# Side-chain replacements in a minibinder against a bacterial globin domain

A methionine, surrounded by nonpolar side chains with charged ones close by, marks the largely helical binding site on this target, a globin family profile domain-containing protein from Gammaproteobacteria.

Target sequence: MSVEQELIERALECAAEDDPKLNERIYKNFYDAMPDAEQLMSHVDEGVRGKMMAEIYRLLLTKDVAASDSDYLVFETKTHANSYFVQPEMYRLLSDVLLQTLRLSAARVWGPAVEASVSRRLNAMTTAINSALINN

Starting 69-residue binder: SLPPRSREVVREFMRLPLEVIAIPGGKATPEVVEEMADILSAAEKDPEVNEDTLGRLYLVLFDDIIRYQ

A model of the two together, with the target as the first chain:
């Protein structure tokens, strides 16, 4: 396990331990940036919202997310082929919200090395998601 | 390849976002989002559906919500 991976895991563990409402705070900050998403999210229950956020954390903890995908997910994104009118900026907004929220929720362990490591992982996640959609 | 039950869930689930995309200017609606979520909630209870498939479908649901506002 790399030092970067250890710093990211420590930061997420700290945030979860120190902020009991981490998931809801991330969603709240995201809704402030994307108000229309809140309307649609209100139609899914708390359990489903928790599962969606758990997948976001799993992607953040994945060292090489592009290498870990499967052909069937790439196939399914091809069926969304004309969704390019939805801009990659939305995943940048999610990344910014995650960074800002985690920085505060994991303040006890957060320093320049953690900041750099989490930022680079969020960029890798965003790039991998956007690459899967574009290569449709 | 995916186990048969997992393939069936993927096919059932993906019908919904495909119908949205087929409509010019189509957007995810509360009804579509609710049905997608219901399919995943039911699949969580099915031991024949593999966990990696479900996780990725939860990501697709999140993606549809944030893309089609």

That methionine, target M52, meets the binder's helix 3, while helices 1 and 2 touch the surface nearby. All structures and binding effects here are computed predictions, not laboratory measurements. Each step alters the incumbent, the best design so far, and is judged against it. Replacements are always in the binder.

1. What do E44W and Q69K do, when E44 in helix 2 forms a salt bridge with target K51, and the terminal Q69 touches target M34, D36 and A37, hydrogen-bonding to the A37 backbone? The variant ranks far lower and is dropped. It has no reliable pose, so the cause is uncertain, but tryptophan cannot keep the salt bridge and lysine may not keep the hydrogen bond.

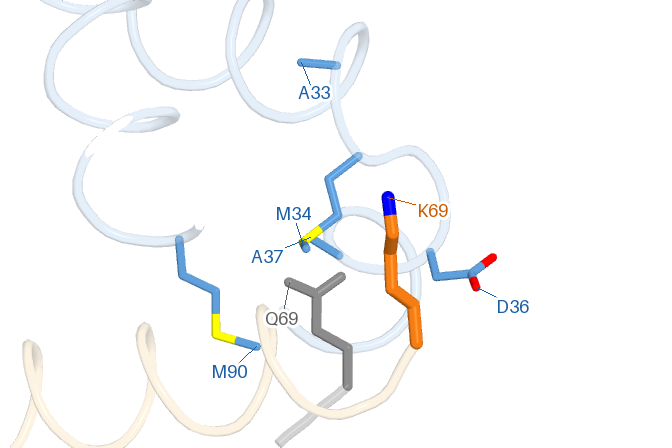
Q69K near target M34, D36 and A37, with the old side chain gray, the new one orange and target residues blue. Only one of the repeated predictions is pictured each time, with dashes for its possible hydrogen bonds; the discussion ignores those that don't recur across predictions.

2. How does E44D fare with R56Y, shortening the partner of target K51 and removing a helix 3 arginine that touches target D69, Y72 and L73, bonds to the S68 backbone and lies near the like-charged R58? The ranking is about level, and the incumbent stays. D44 keeps the salt bridge, and Y56 rests on target Y72. Relief of charge repulsion may offset the lost contacts.

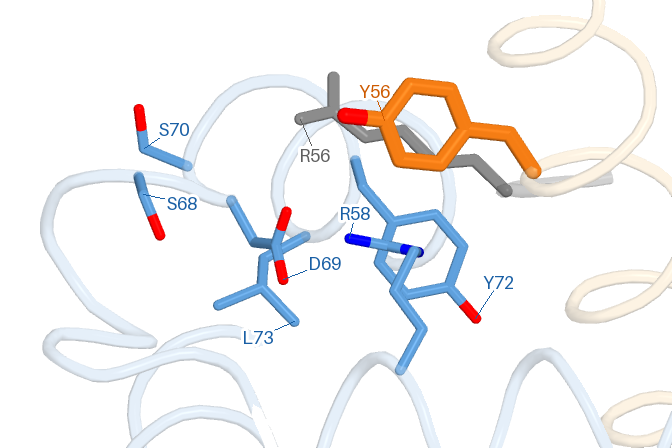
R56Y among target R58, S68, D69, Y72 and L73.

3. What if the same R56Y comes with Q69A, trimming the side chain that meets target M34, D36 and A37? This pair underperforms in silico and is set aside. No dependable pose emerges. Since R56Y is tolerated in step 2, suspicion falls on the loss of the glutamine and its hydrogen bond.

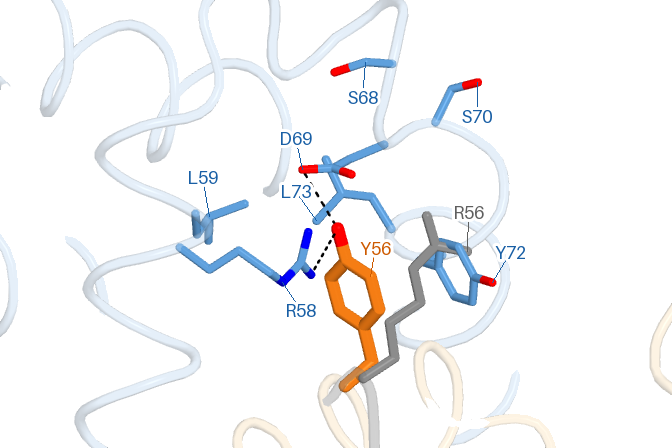
R56Y with target R58, L59, D69, Y72 and L73.

4. In helix 3, V60 has no stable partner and I65 lies against target L40, M41 and M52; what follows from V60N with I65M? The change is predicted to weaken binding and is not kept. The binder's placement is uncertain. Asparagine suits helices poorly, and flexible methionine may fit less snugly than isoleucine, so either could be responsible.

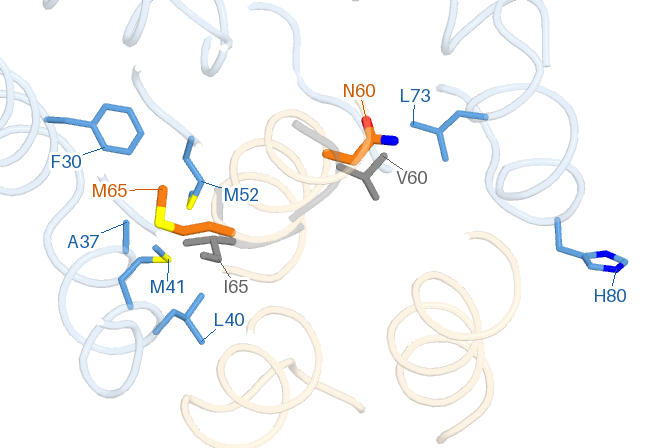
I65M and V60N with target L40, M41, M52 and L73.

5. How do D64F and R67F affect the end of helix 3, where D64 grazes target H80 and R67 touches target V86 and L133? The design ranks far higher and becomes the incumbent. F67 settles against target F85 and M90, while F64 finds no steady partner, and binder I21 and I66 gain contacts with target N82 and M34, respectively. An aromatic ring probably suits this nonpolar patch better than a charge, although the two replacements cannot be credited separately.

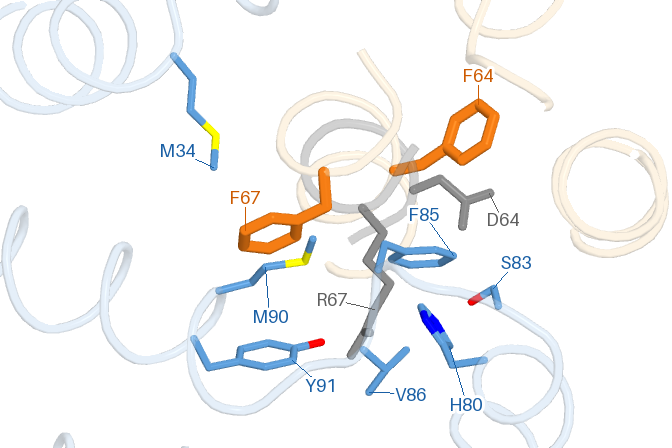
R67F and D64F with target H80, F85, V86 and M90.

6. What comes of A28V, at a loop residue that brushes target L40, together with I66D, at a helix 3 residue nestled against target F30 and M34? The variant underperforms badly in silico and is discarded. It yields no trustworthy pose. The likeliest cost is pushing a carboxylate into nonpolar surroundings, where little compensates for its lost water.

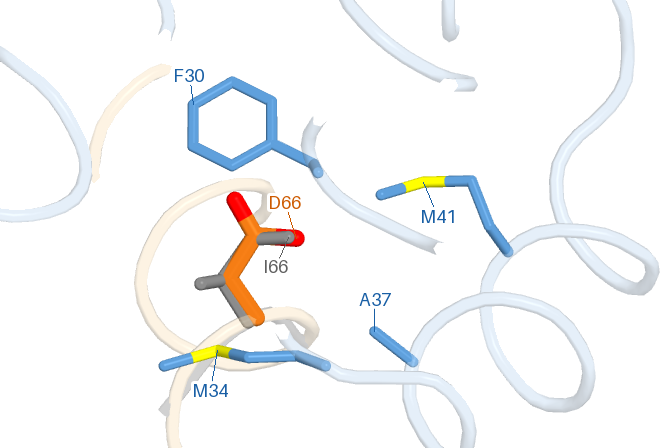
I66D, laid onto the incumbent's pose, with target F30, M34, A37 and M41.

7. Loop residue L2 touches target Y72, and Y58 in helix 3 covers target V48, K51 and M52; where do L2F and Y58S leave the design? It ranks lower, so the incumbent holds. F2 makes no lasting contact, and S58 reaches target K51 and M52 but not V48. Serine probably covers too little of this surface, though the lost loop contact may also matter.

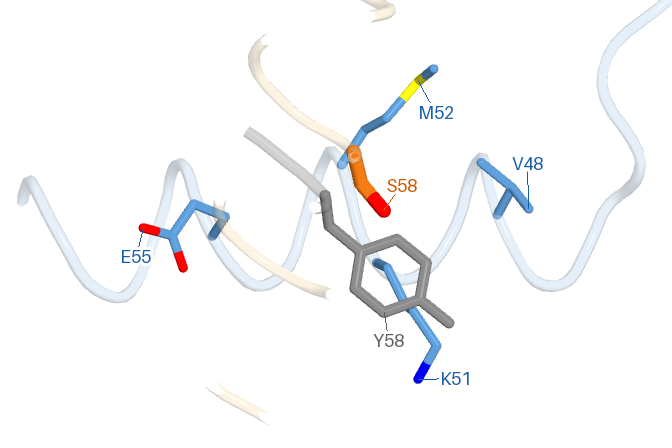
Y58S facing target V48, K51, M52 and E55.

8. What happens with I21L in helix 1 and S41K in helix 2, given that I21 touches target N82 and S41 only skims target V48? The pair is predicted to strengthen binding and is carried forward. The pose shifts: L21 and binder P17 meet target F85, K41 touches target V48 and forms a salt bridge with D45, and binder R7 pairs with target E76. The gain may come from charge pairing, the new seating around F85, or both.

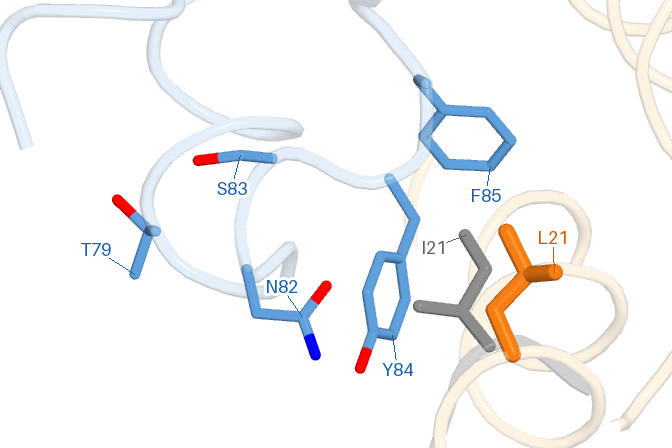
I21L beside target N82, Y84 and F85.

9. How does helix 3 take T53R, at a position with no steady contact, and Y58M, replacing the ring over target V48, K51 and M52? The result ranks far lower and is rejected. R53 hardly reaches target D71 and M58 keeps the tyrosine's partners, but the binder moves, parting R7 from target E76, and P17 and L21 from target F85. The local contacts do not reveal which replacement drives this.

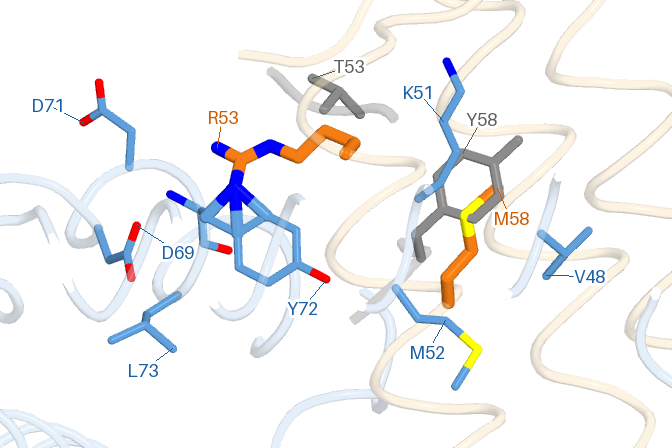
Y58M and T53R with target V48, K51, M52 and D71.

10. Binder I65 rests on target L40 and M41, and Y68 in the tail lies against target F85 and hydrogen-bonds to its backbone; what do I65A and Y68L bring? They are predicted to weaken binding, and neither is retained. A65 touches only target M41, and L68 stays against F85 without the hydrogen bond. Reduced nonpolar coverage and the missing bond are both plausible costs.

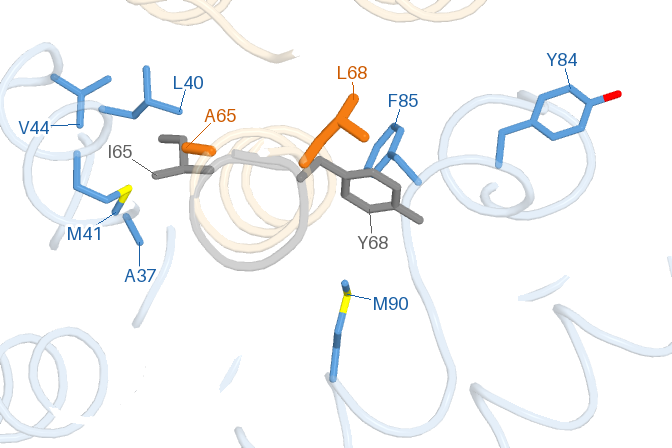
Y68L and I65A with target L40, M41, F85 and M90.

11. What is the effect of P30L, where helix 2 meets target L40 and H43, combined with D63F, at a helix 3 aspartate that now lacks a stable partner? This design outperforms the incumbent in silico and takes its place. L30 keeps the proline's partners, and F63 lies against target M90 and Y91, although binder E34 loses its hydrogen bond to target H43. Trading an unpaired charge for nonpolar contact probably helps, but L30 may contribute too.

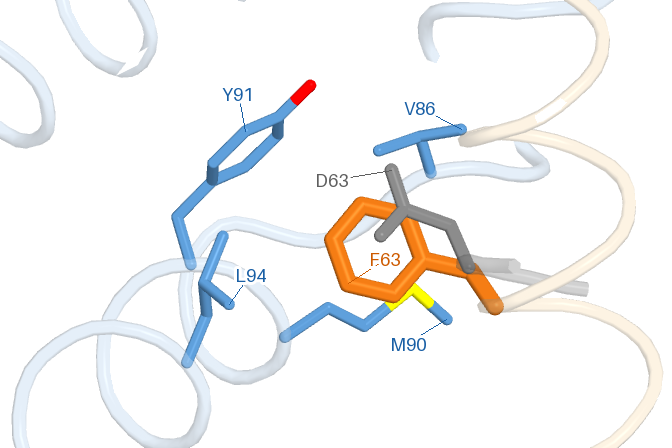
D63F near target V86, M90, Y91 and L94.

12. In helix 3, Y58 covers target V48, K51 and M52, and F62 occupies a pocket of target Y27, F30, M41, M52 and I56; how do Y58Q and F62L compare? They rank far lower, leaving the incumbent in place. No pose is assigned with confidence. Leucine may underfill the pocket, while glutamine lacks the tyrosine's broad, flat face.

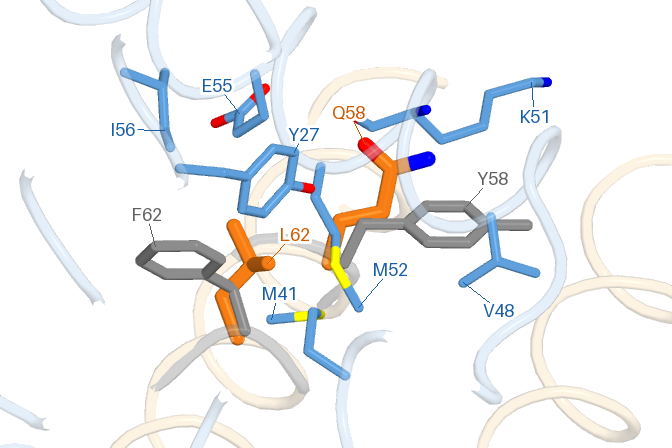
F62L and Y58Q, laid onto the incumbent's pose, with target Y27, M41, V48, K51 and M52.

13. What about F62Q in that pocket, along with L57F at a helix 3 position that has no regular partner? The variant underperforms in silico and is not adopted. Q62 hydrogen-bonds to target Y31 and still touches M41 and M52, but gives up Y27, F30 and I56. F57 reaches target Y72. The new contacts apparently fail to repay the loss of a buried ring.

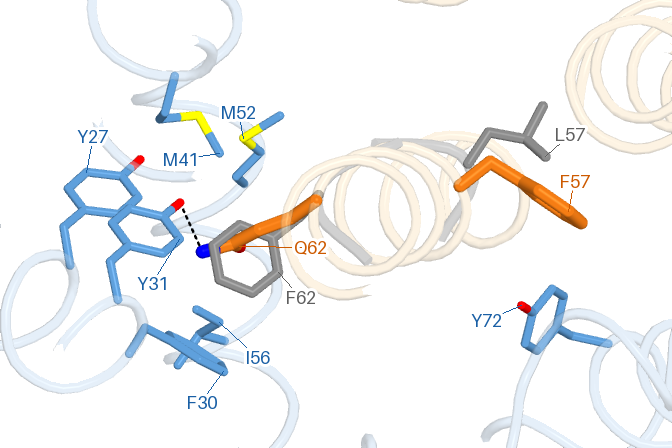
F62Q and L57F with target Y31, M41, M52 and Y72.

14. How does Y58E, placing an acid where tyrosine touches target V48, K51 and M52, do alongside F62L in the pocket? The combination is predicted to weaken binding greatly and is dropped. Glutamate could in principle pair with target K51, but there is no credible pose to show it. As in step 12, removing both rings probably costs too much packing around target M52.

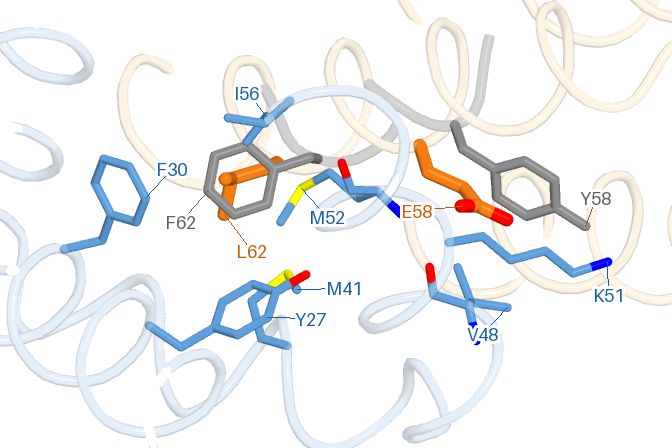
F62L and Y58E with target Y27, F30, V48, K51 and M52.

15. Binder R56 now forms salt bridges with target E55 and D71, and binder L59, a turn along helix 3, touches target E55, I56, L59 and Y91; what do R56Y and L59A yield? The design ranks lower, and the incumbent remains. Y56 leans on target L73, while A59 scarcely reaches target E55 and L59. Step 2 suggests the missing leucine is the greater cost, though these salt bridges were absent then.

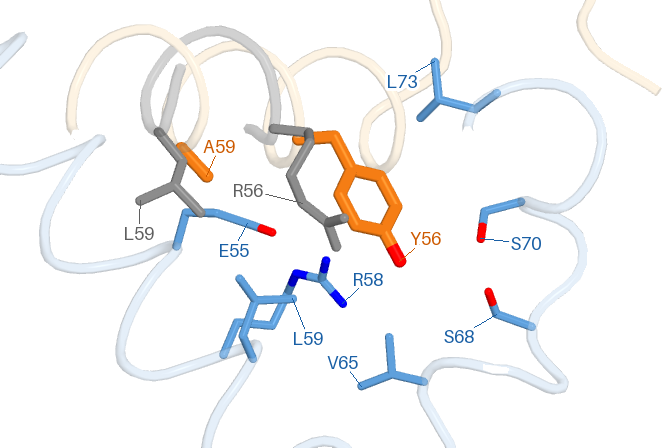
R56Y and L59A with target E55, R58, L59 and L73.

16. What if two rings become more polar, through F62H in the pocket and F63Y at the position against target M90 and Y91? In silico the variant underperforms by a wide margin and is set aside. Its pose is unresolved. Burying histidine's nitrogens or tyrosine's hydroxyl without a partner could account for the drop.

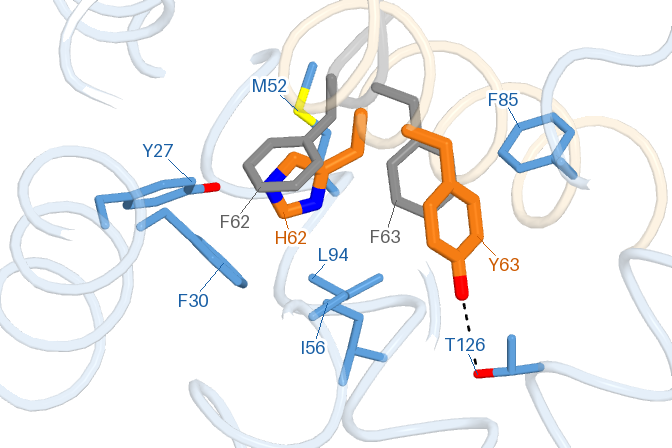
F62H and F63Y with target Y27, F30, M52, I56 and L94.

17. How does V10M, at a helix 1 position without a steady contact, fare with F62Y, which adds a hydroxyl to the ring in the pocket? The pair ranks far lower and is discarded. M10 gains no stable partner. Y62 keeps target Y27, F30, M52 and I56 but loses M41, and the salt bridge from binder R56 to target E55 breaks. The pocket probably accommodates the hydroxyl poorly, though an effect of M10 is not excluded.

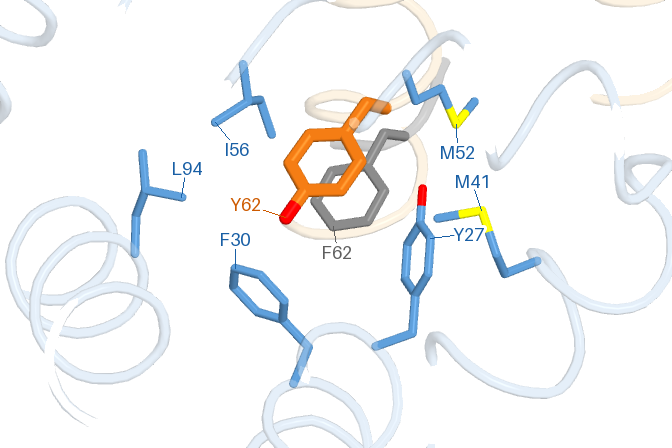
F62Y among target Y27, F30, M41, M52 and I56.

18. What results from V10Y at that unengaged helix 1 position, with R56Y removing the arginine that pairs with target E55 and D71 near R58? Predicted binding is essentially unchanged, so the incumbent stays. Y10 touches target E76 and hydrogen-bonds to T79, while Y56 lies along target Y72, L73 and E76. These contacts, with less repulsion from R58, may balance the lost salt bridges.

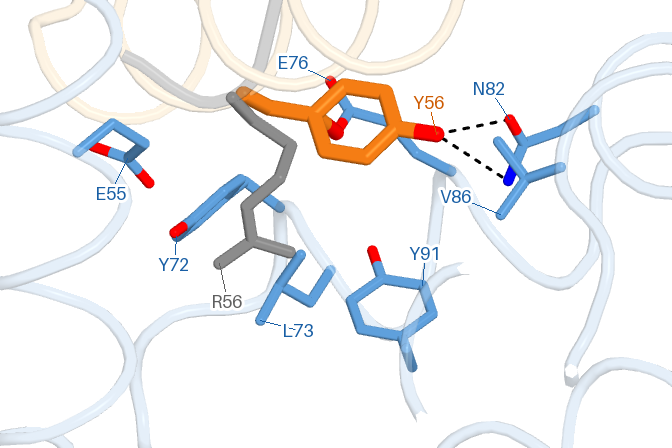
R56Y with target E55, Y72, L73 and E76.

The best design overall is the incumbent from step 11, which carries I21L, P30L, S41K, D63F, D64F and R67F. It ranks far higher than the start, and its interface is predicted with confidence.

Final sequence: SLPPRSREVVREFMRLPLEVLAIPGGKATLEVVEEMADILKAAEKDPEVNEDTLGRLYLVLFFFIIFYQ

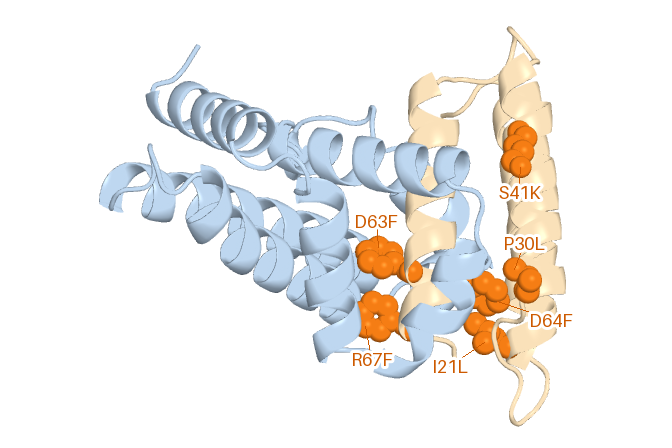
The final complex, with the target pale blue, the binder pale orange and side chains that differ from the start as orange spheres.

The predictions favor a binder whose helix 3 presents a broad nonpolar face. At its center are phenylalanine at 62, in the pocket of target Y27, F30, M41, M52 and I56, and tyrosine at 58, over target V48, K51 and M52. Bulky aliphatic side chains at 59, 65 and 66 flank them. Phenylalanines at 63, 64 and 67 extend the face toward target F85, M90 and Y91, and binder L21 and Y68 also meet F85. At the edges, the favored designs keep Q69 and an acid at 44 opposite target K51, while position 56 can accept arginine or tyrosine in some combinations.

The predictions disfavor smaller or more polar residues at 62, loss of the ring at 58, alanine at 59 or 65, and an acid at 66. Because the replacements come in pairs, each preference is an inference, best supported at 58 and 62, where every variant tried ranks lower.